Side-chain edits in a minibinder against D-Ala-D-Ala dipeptidase

A phenylalanine on a helix of the target, D-Ala-D-Ala dipeptidase from Betaproteobacteria, offers its ring to an 83-residue minibinder. All structures and changes in binding described here are computed predictions, not experimental observations.

Target sequence: MREGVVARLEKAQQRLPPGLQLRLYEGYRNPKIQQMLFDGQLRRMKKENPSRDTSWCYAQAAKLASPLRTFEGVQIVPPHSTGGAVDIEIVDNDGMPLDFGMELSDWDVVPPNLCATRFDEITDAAANNRRLLVETLVAEGFVNYPREWWHFSYGDQYWAFSTASVQALYGTVQESIINGGIVPPNLAVQGTLRDKAAQRP

Starting binder: MLAAIVQINGNIYVVTFPANTDSDDVTKEDVKRVLKEKVGIDVPDDQGFLMFDNDTEVFIAVDSDDNRHELPDHPGYPLIRER

Predicted structure:
């Protein structure tokens, strides 16, 4: 994560009621890892569909993992590869996540509308926990992605779009240049589980 | 709202257009002009850009010749699914 993101997460952590902590599901994603995931899907599509051209296989692979460029060569910037995007939840003192109406690790198997921040067919407790998370992070300058209650941006392209800024603060960065992905010591997790989930086909 | 998004030399630029703008009418030259005026940068002639329409949640890739390609269905998170 970017130093500016880390500092804001530390301040957001201090806003939570006693007994609650932010837990990082995913922060910075190395662009090389993103490319590797896409290349794996493209190889699989080509192997399974030998009569299809590369453009078709590319489009199928892109449904499963985001490429860094379109088939035509237009750059795609994954938000997490800027160091400006975080997937985050709240845990209690026992490390148990609050009820958000779903498990965050199930994001790719639940109905997409359940992931939407303001989805209202969840319990009042879950809706209140989503609201607590959003208010806590927005107070520190983050922007929530409305389709994913856990996804927050600061300084990436979604933040720039949402704040009508002509330039994002952050672009794609290699891991060796970013602040080592350091998570504040008072956050619960440094995203180890998300790294394994992000490698899923 | 409609935005054109481009990364040049490690910097991401976002050009927004009025809500009634047709995405088919936005060209590379429009994006180049706005970025020159607002930021003072020169966009390379071989540069493409992504367009995002917040109302339709569709991403369109626009290459350097203004050819358009709709990206695969991606639920409208900021500009590409994080799998």
């Amino acid at each position: 994560m970017r130093e500016g993101v880390v500092a804001r997460l530390e301040k957001a952590q201090q806003r939570l009621p006693p007994g609650l902590q932010l837990r990082l599901y995913e922060g910075y994603r190395n662009p090389k890892i993103q490319q590797m995931l896409f290349d794996g899907q493209l190889r699989r599509m080509k192997k399974e569909n030998p009569s299809r051209d590369t453009s078709w296989c590319y489009a199928q692979a892109a449904k499963l993992a985001s490429p860094l460029r379109t088939f035509e060569g237009v750059q795609i910037v994954p938000p997490h590869s800027t160091g400006g995007a975080v997937d985050i939840e709240i845990v209690d003192n026992d490390g148990m996540p609050l009820d958000f109406g779903m498990e965050l690790s199930d994001w790719d198997v639940v109905p997409p509308n359940l992931c939407a921040t303001r989805f209202d067919e969840i319990t009042d407790a879950a809706a209140n926990n989503r609201r607590l998370l959003v208010e806590t992070l927005v107070a520190e300058g983050f922007v929530n992605y409305p389709r994913e209650w856990w996804h927050f941006s600061y300084g990436d392209q979604y933040w720039a779009f949402s704040t009508a800024s002509v330039q994002a603060l952050y672009g794609t960065v290699q891991e060796s240049i970013i602040n080592g992905g350091i998570v504040p010591p008072n956050l619960a997790v440094q995203g180890t589980l998300r790294d394994k989930a992000a490698q899923r086909p | 709202m409609l935005a054109a998004i481009v990364q040049i030399n490690g910097n991401i630029y976002v050009v927004t257009f009025p809500a009634n703008t047709d995405s088919d009418d936005v060209t590379k030259e429009d994006v180049k002009r706005v970025l020159k005026e607002k930021v003072g940068i020169d966009v390379p002639d071989d540069q493409g850009f992504l367009m995002f329409d917040n109302d339709t949640e569709v991403f369109i890739a626009v290459d350097s010749d203004d050819n358009r390609h709709e990206l695969p269905d991606h639920p409208g998170y900021p500009l590409i699914r994080e799998r």

That ring is Phe161, and the binder's Met1, Ala3, Val14, Phe52 and Asn54 gather around it. Nearby, the binder's second strand forms backbone hydrogen bonds with the target's Val166 and Ala168. Each mutant is made from and compared with the best binder so far, called the working design.

The first mutant changes leucine 79 to phenylalanine and glutamate 82 to arginine, for a predicted gain in binding. The new ring keeps leucine's contact with the target's Gln157 and also reaches Tyr158, a plausible aromatic partner. Position 82 only grazes the target with either side chain. Because the pose also shifts, neither edit can take sole credit. Both are carried forward.

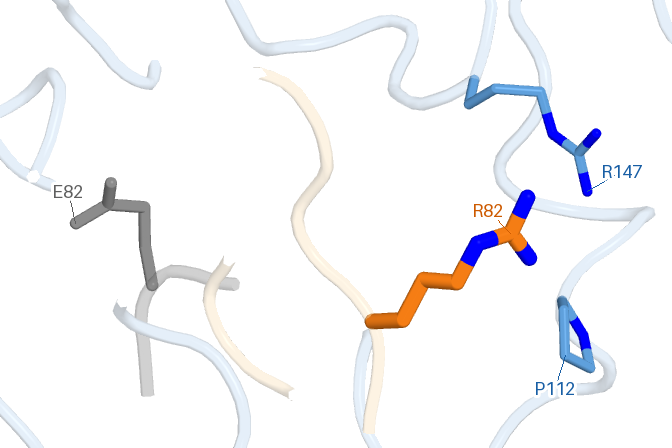
Glutamate 82 to arginine, with the old side chain in gray, the new in orange and the target's Pro112 and Arg147 in blue. Each close-up shows one of several predicted models, with close polar atoms joined by dashes; the description keeps to bonds found in a majority of the models.

Changing asparagine 11 to aspartate and isoleucine 12 to glutamate is predicted to weaken binding greatly. No reliable pose emerges. The binder's Ile12 normally nestles among the target's Val77, Gln157, Ala168 and Gly171, where burying a charge would probably be costly. Both edits are dropped.

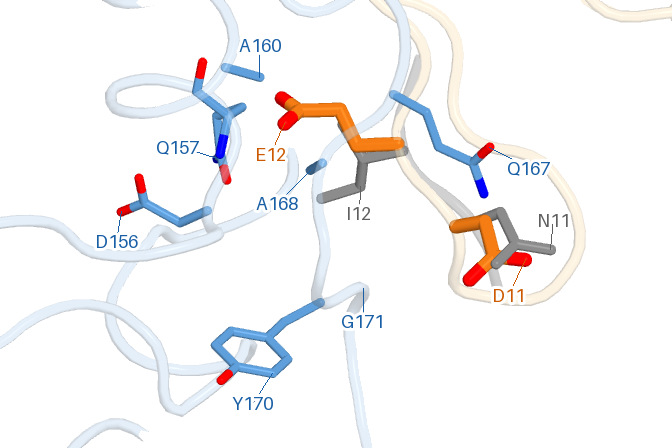
Asparagine 11 to aspartate and isoleucine 12 to glutamate, overlaid on the earlier pose near the target's Gln157, Gln167 and Ala168.

Phenylalanine 52 to tryptophan, with asparagine 54 to proline, is predicted to strengthen binding. Both positions still meet the target's Phe161, and the larger tryptophan ring extends to Tyr158. The binder's Glu57 also gains a hydrogen bond to the target's Tyr145. Broader aromatic packing may explain the gain, although the edits are not tested separately. This mutant becomes the working design.

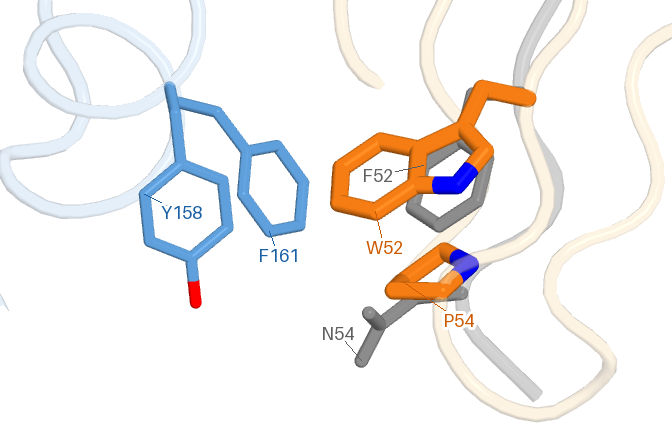
Phenylalanine 52 to tryptophan and asparagine 54 to proline, beside the target's Tyr158 and Phe161.

Predicted binding is essentially unchanged by asparagine 11 to isoleucine and valine 39 to leucine. Isoleucine rests against the target's Gln167, which asparagine only brushed, while leucine takes over valine's contact with Val166. The extra nonpolar bulk brings no evident benefit, and the mutant is set aside.

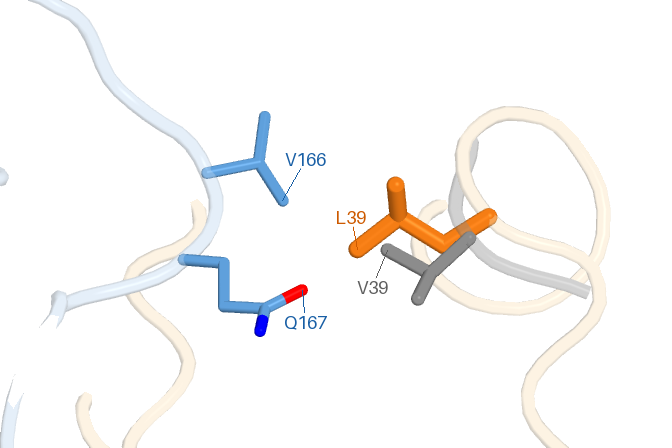
Valine 39 to leucine, with the target's Val166 and Gln167.

Alanine 3 to asparagine and phenylalanine 49 to tyrosine together give a large predicted loss. The model cannot place this mutant with confidence. The binder's Ala3 sits against the target's Phe161, where a larger, polar group may fit poorly. Its Phe49 hardly reaches the target's Val74, so the contacts say little about that edit. Neither is kept.

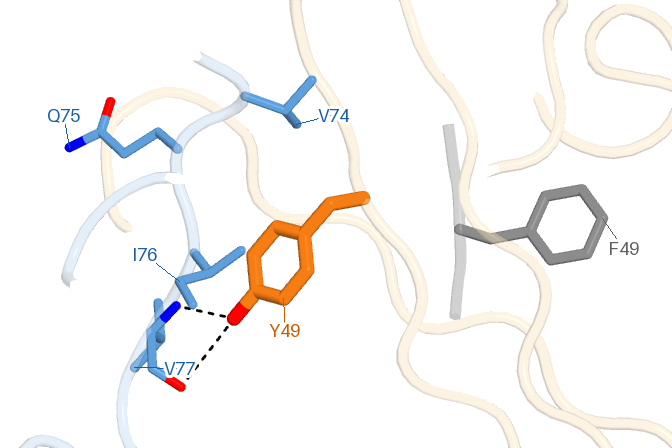
Phenylalanine 49 to tyrosine, near the target's Val74 and Ile76.

The next mutant combines methionine 1 to serine, isoleucine 5 to phenylalanine, asparagine 11 to isoleucine and arginine 68 to phenylalanine, and is predicted to strengthen binding. The binder's Phe5 lies against the target's Gln157 and Phe161, whereas isoleucine only skimmed Gln157. Ser1 largely lets go of the target's Phe161, Ile11 again meets its Gln167, and position 68 has no steady partner before or after. Elsewhere, the binder's Ile80 gains contact with the target's Glu148, and its Arg82 a backbone hydrogen bond to the target's Arg29. The new ring at position 5 is a plausible but unisolated cause. All four edits enter the working design.

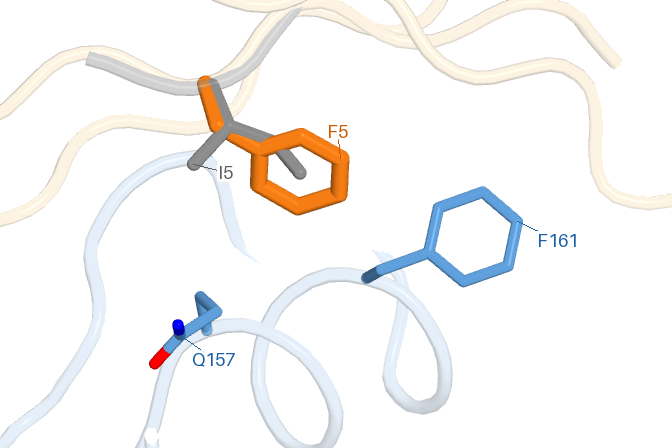
Isoleucine 5 to phenylalanine, beside the target's Gln157 and Phe161.

A large predicted loss follows from tyrosine 13 to leucine, alanine 61 to isoleucine, phenylalanine 79 to glutamine and isoleucine 80 to asparagine. Position 13 stays on the target's Gln167, and position 61 extends from the target's Val74 to Thr70 and Glu72. However, the binder's Gln79 leaves the target's Gln157 and Tyr158, and its Asn80 gives up most of isoleucine's packing on the target's Tyr145, Glu148 and His151. Making these loop residues polar probably removes useful nonpolar contact. The edits are discarded.

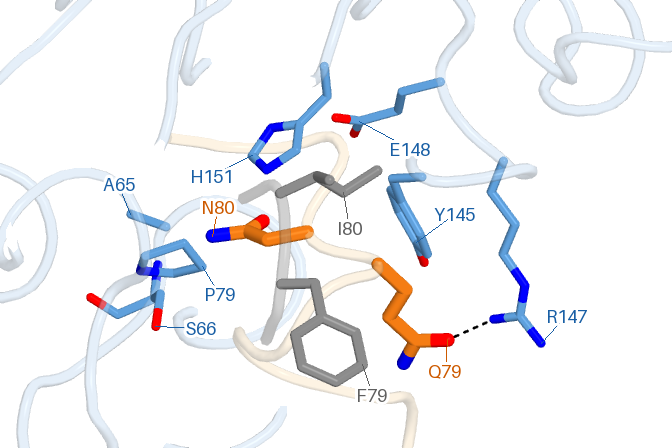
Phenylalanine 79 to glutamine and isoleucine 80 to asparagine, with the target's Tyr145, Glu148 and His151.

Alanine 61 to valine, glycine 76 to alanine, arginine 81 to leucine and arginine 83 to glutamine are jointly predicted to weaken binding severely. The pose becomes uncertain. In the working design, Ala61 touches the target's Val74, Gly76 and Arg81 make only glancing contact, and Arg83 hydrogen-bonds to the backbone of the target's Ser66, Gln199 and Arg200. Crowding, altered loop shape or lost bonds could each contribute. None of the edits is retained.

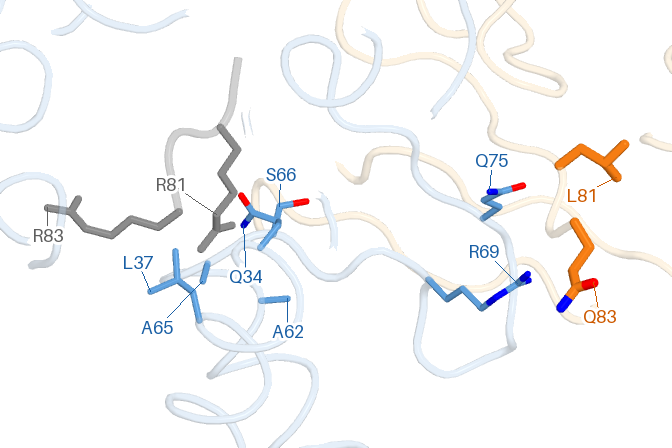
Arginine 81 to leucine and arginine 83 to glutamine, overlaid on the earlier pose near the target's Ala65 and Ser66.

With tyrosine 13 to arginine, proline 54 to glutamate, phenylalanine 79 to leucine and arginine 82 to glutamate, the predicted loss is again large. Positions 13 and 54 keep their target partners, Gln167 and Phe161, with a new hydrogen bond to the former. The binder's Leu79 finds no steady contact. Its Arg82 had packed on the target's Tyr25 and Trp107 and formed a salt bridge with Asp87, while glutamate pairs with the target's Arg29 instead. That new bridge apparently cannot offset the losses, and the working design stands.

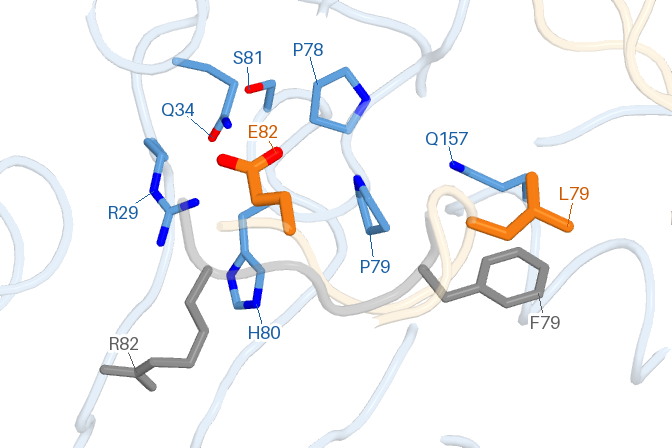
Phenylalanine 79 to leucine and arginine 82 to glutamate, with the target's Arg29, Gln34 and Gln157.

Glutamine 7 to leucine, paired with valine 14 to tyrosine, is predicted to weaken binding sharply. No dependable complex is found. Leucine cannot reproduce glutamine's hydrogen bonds to the target's Thr172. Tyrosine may also be too bulky for position 14, which lies against the target's Phe161 and bonds to the backbone of its Val166. The pair is dropped.

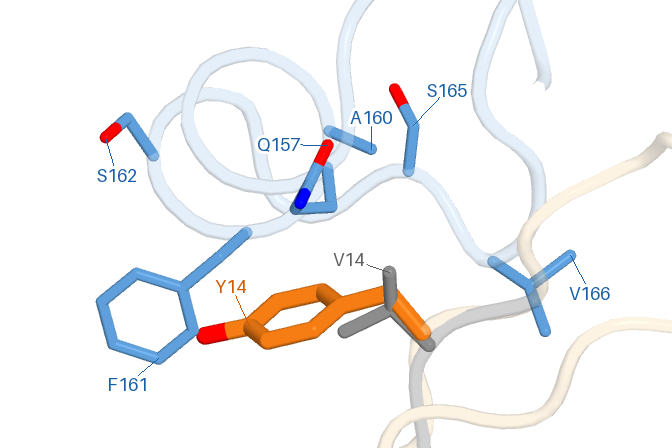
Valine 14 to tyrosine, overlaid on the earlier pose near the target's Ala160, Phe161 and Val166.

Glutamine 7 to histidine, isoleucine 80 to threonine, arginine 81 to tyrosine and arginine 82 to methionine give a predicted loss. Histidine hydrogen-bonds to the target's Gln75 instead of Thr172, and tyrosine gains contact with the target's Ile76. Threonine, however, abandons the target's Tyr145, Glu148 and His151, and uncharged methionine loses the bridge to its Asp87. These losses seem to outweigh the new contacts, and the mutant is not kept.

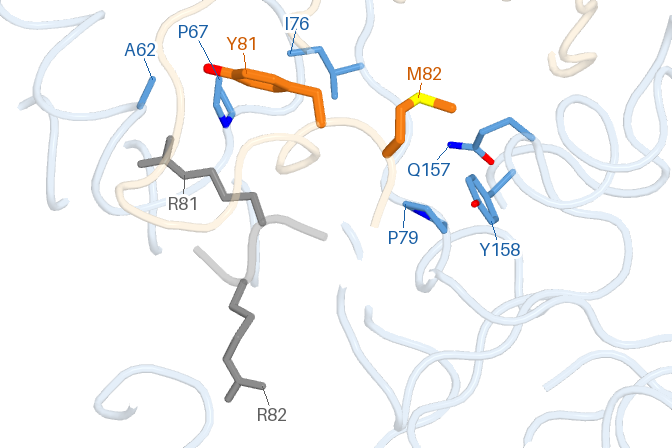
Arginine 81 to tyrosine and arginine 82 to methionine, with the target's Ile76, Pro79 and Tyr158.

Isoleucine 11 to lysine and arginine 83 to glutamine leave predicted binding about the same. Lysine only brushes the target's Gln167, and glutamine loses arginine's bonds to the target's Ser66, Gln199 and Arg200. Those terminal contacts thus appear dispensable, and the edit at 83 is unlikely by itself to explain the earlier loss that included it. The working design is unchanged.

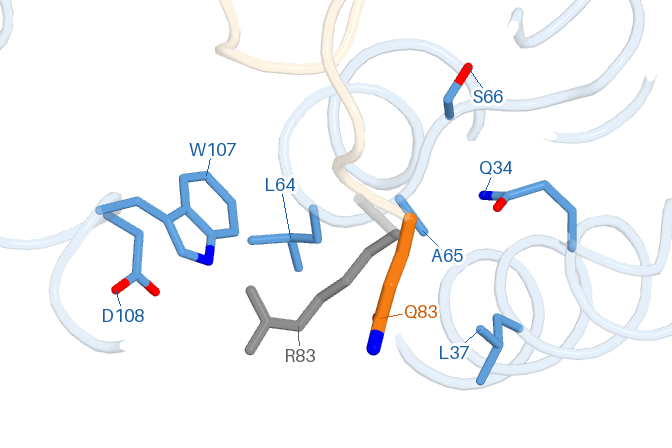
Arginine 83 to glutamine, near the target's Leu64, Ala65 and Ser66.

Changing alanine 3 to serine and phenylalanine 5 to alanine produces a large predicted loss. Both positions still touch the target's Phe161, but the pose shifts. The binder's Val39 leaves the target's Val166, and its Leu50 leaves the target's Val74 and Ile76. One interpretation is that the binder moves to fill the space vacated by the ring, at the expense of packing elsewhere. Both edits are discarded.

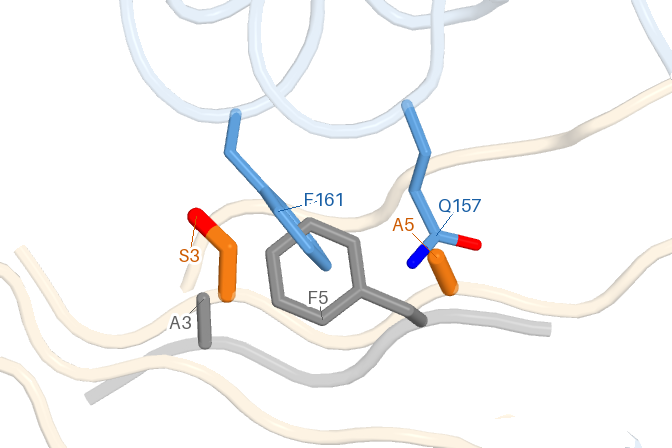
Alanine 3 to serine and phenylalanine 5 to alanine, beside the target's Gln157 and Phe161.

Glutamine 7 to histidine and glutamate 57 to phenylalanine make little difference to predicted binding. This time histidine hydrogen-bonds to both Gln75 and Thr172 of the target and stays on its Val77. Phenylalanine replaces a hydrogen bond to the target's Tyr145 and a salt bridge to its Arg147 with packing against both. The exchanges may roughly balance, and neither is adopted.

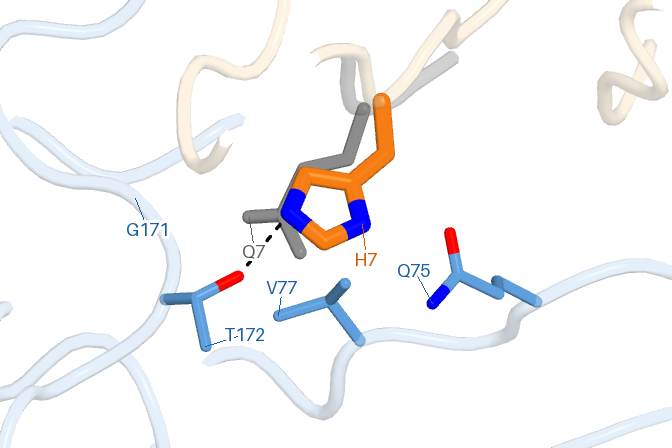
Glutamine 7 to histidine, with the target's Gln75, Val77 and Thr172.

Tyrosine 13 to methionine, with arginine 82 to alanine, is predicted to weaken binding greatly. Methionine preserves contact with the target's Gln167. Alanine is too short to reach the target's Tyr25 or Asp87 and scarcely meets its Trp107. Losing arginine's length and charge is the likelier cause, although every mutant that replaces the binder's Tyr13 also shows a large predicted loss. The edits are dropped.

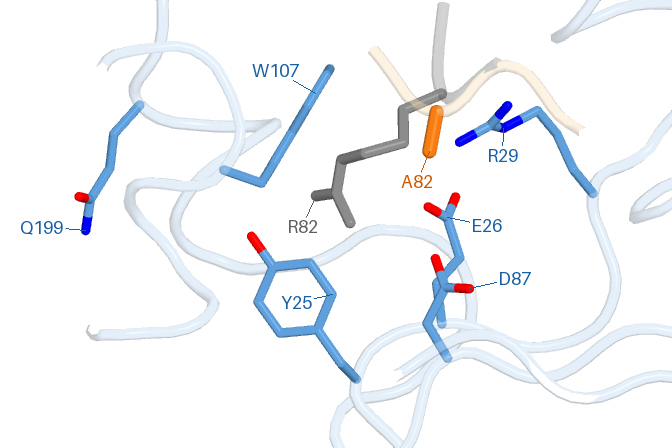
Arginine 82 to alanine, with the target's Tyr25, Asp87 and Trp107.

Isoleucine 12 to threonine and tryptophan 52 to tyrosine bring a predicted loss. Threonine keeps the backbone bond and packing with the target's Ala168 but loses Val77, Gln157 and Gly171. Tyrosine stays on the target's Phe161 without reaching Tyr158, and the binder's Gln7 loses its bonds to the target's Thr172. The smaller side chains probably underfill their sites, and neither is kept.

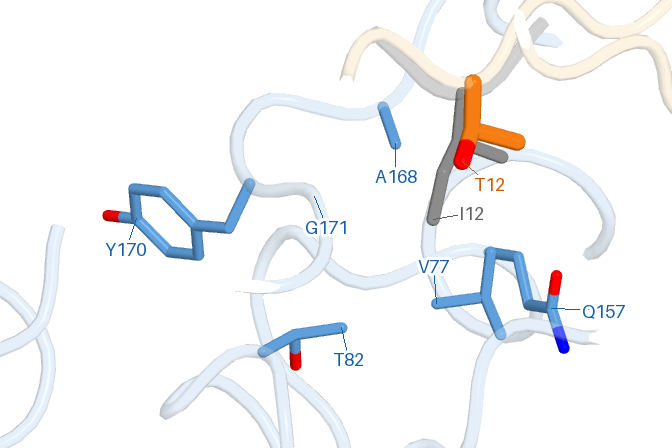
Isoleucine 12 to threonine, among the target's Val77, Gln157, Ala168 and Gly171.

The best design overall is therefore the sixth mutant, with a large predicted gain over the start and a confidently modelled interface. It carries Ser1, Phe5, Ile11, Trp52, Pro54, Phe68, Phe79 and Arg82 as its new residues.

Final binder: SLAAFVQINGIIYVVTFPANTDSDDVTKEDVKRVLKEKVGIDVPDDQGFLMWDPDTEVFIAVDSDDNFHELPDHPGYPFIRRR

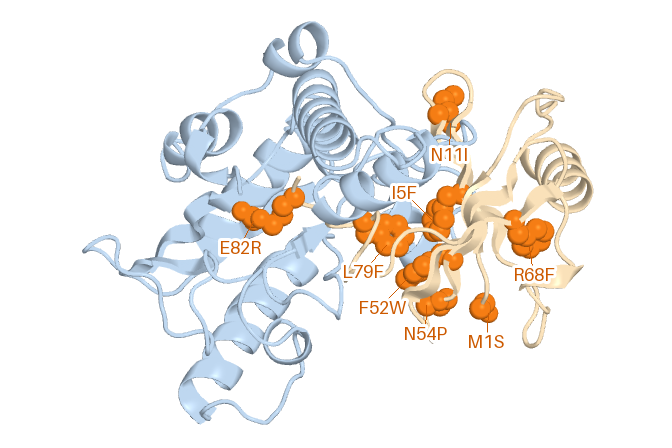
The final complex, with the target in pale blue, the binder in pale orange and side chains that differ from the start as orange spheres.

Although every mutant combines edits, the predictions consistently favor covering the target's Gln157, Tyr158 and Phe161 with large aromatic side chains, here the binder's Phe5, Trp52 and Phe79, alongside a compact Ala3 and Val14. They also favor a second strand paired with the target's Val166 and Ala168, carrying a bulky nonpolar residue at binder position 12, and a hydrogen-bonding side chain at position 7 facing the target's Thr172. Near the binder's C-terminus, they favor isoleucine at 80 against the target's Tyr145, Glu148 and His151, and arginine at 82 reaching the target's Tyr25, Asp87 and Trp107.

Binder positions 11, 39, 57 and 83 appear more tolerant, while Tyr13 is safest left in place. The predictions argue against shrinking the aromatic residues, putting polar or charged groups at binder positions 3, 12, 79 or 80, and removing the long, positive side chain at 82.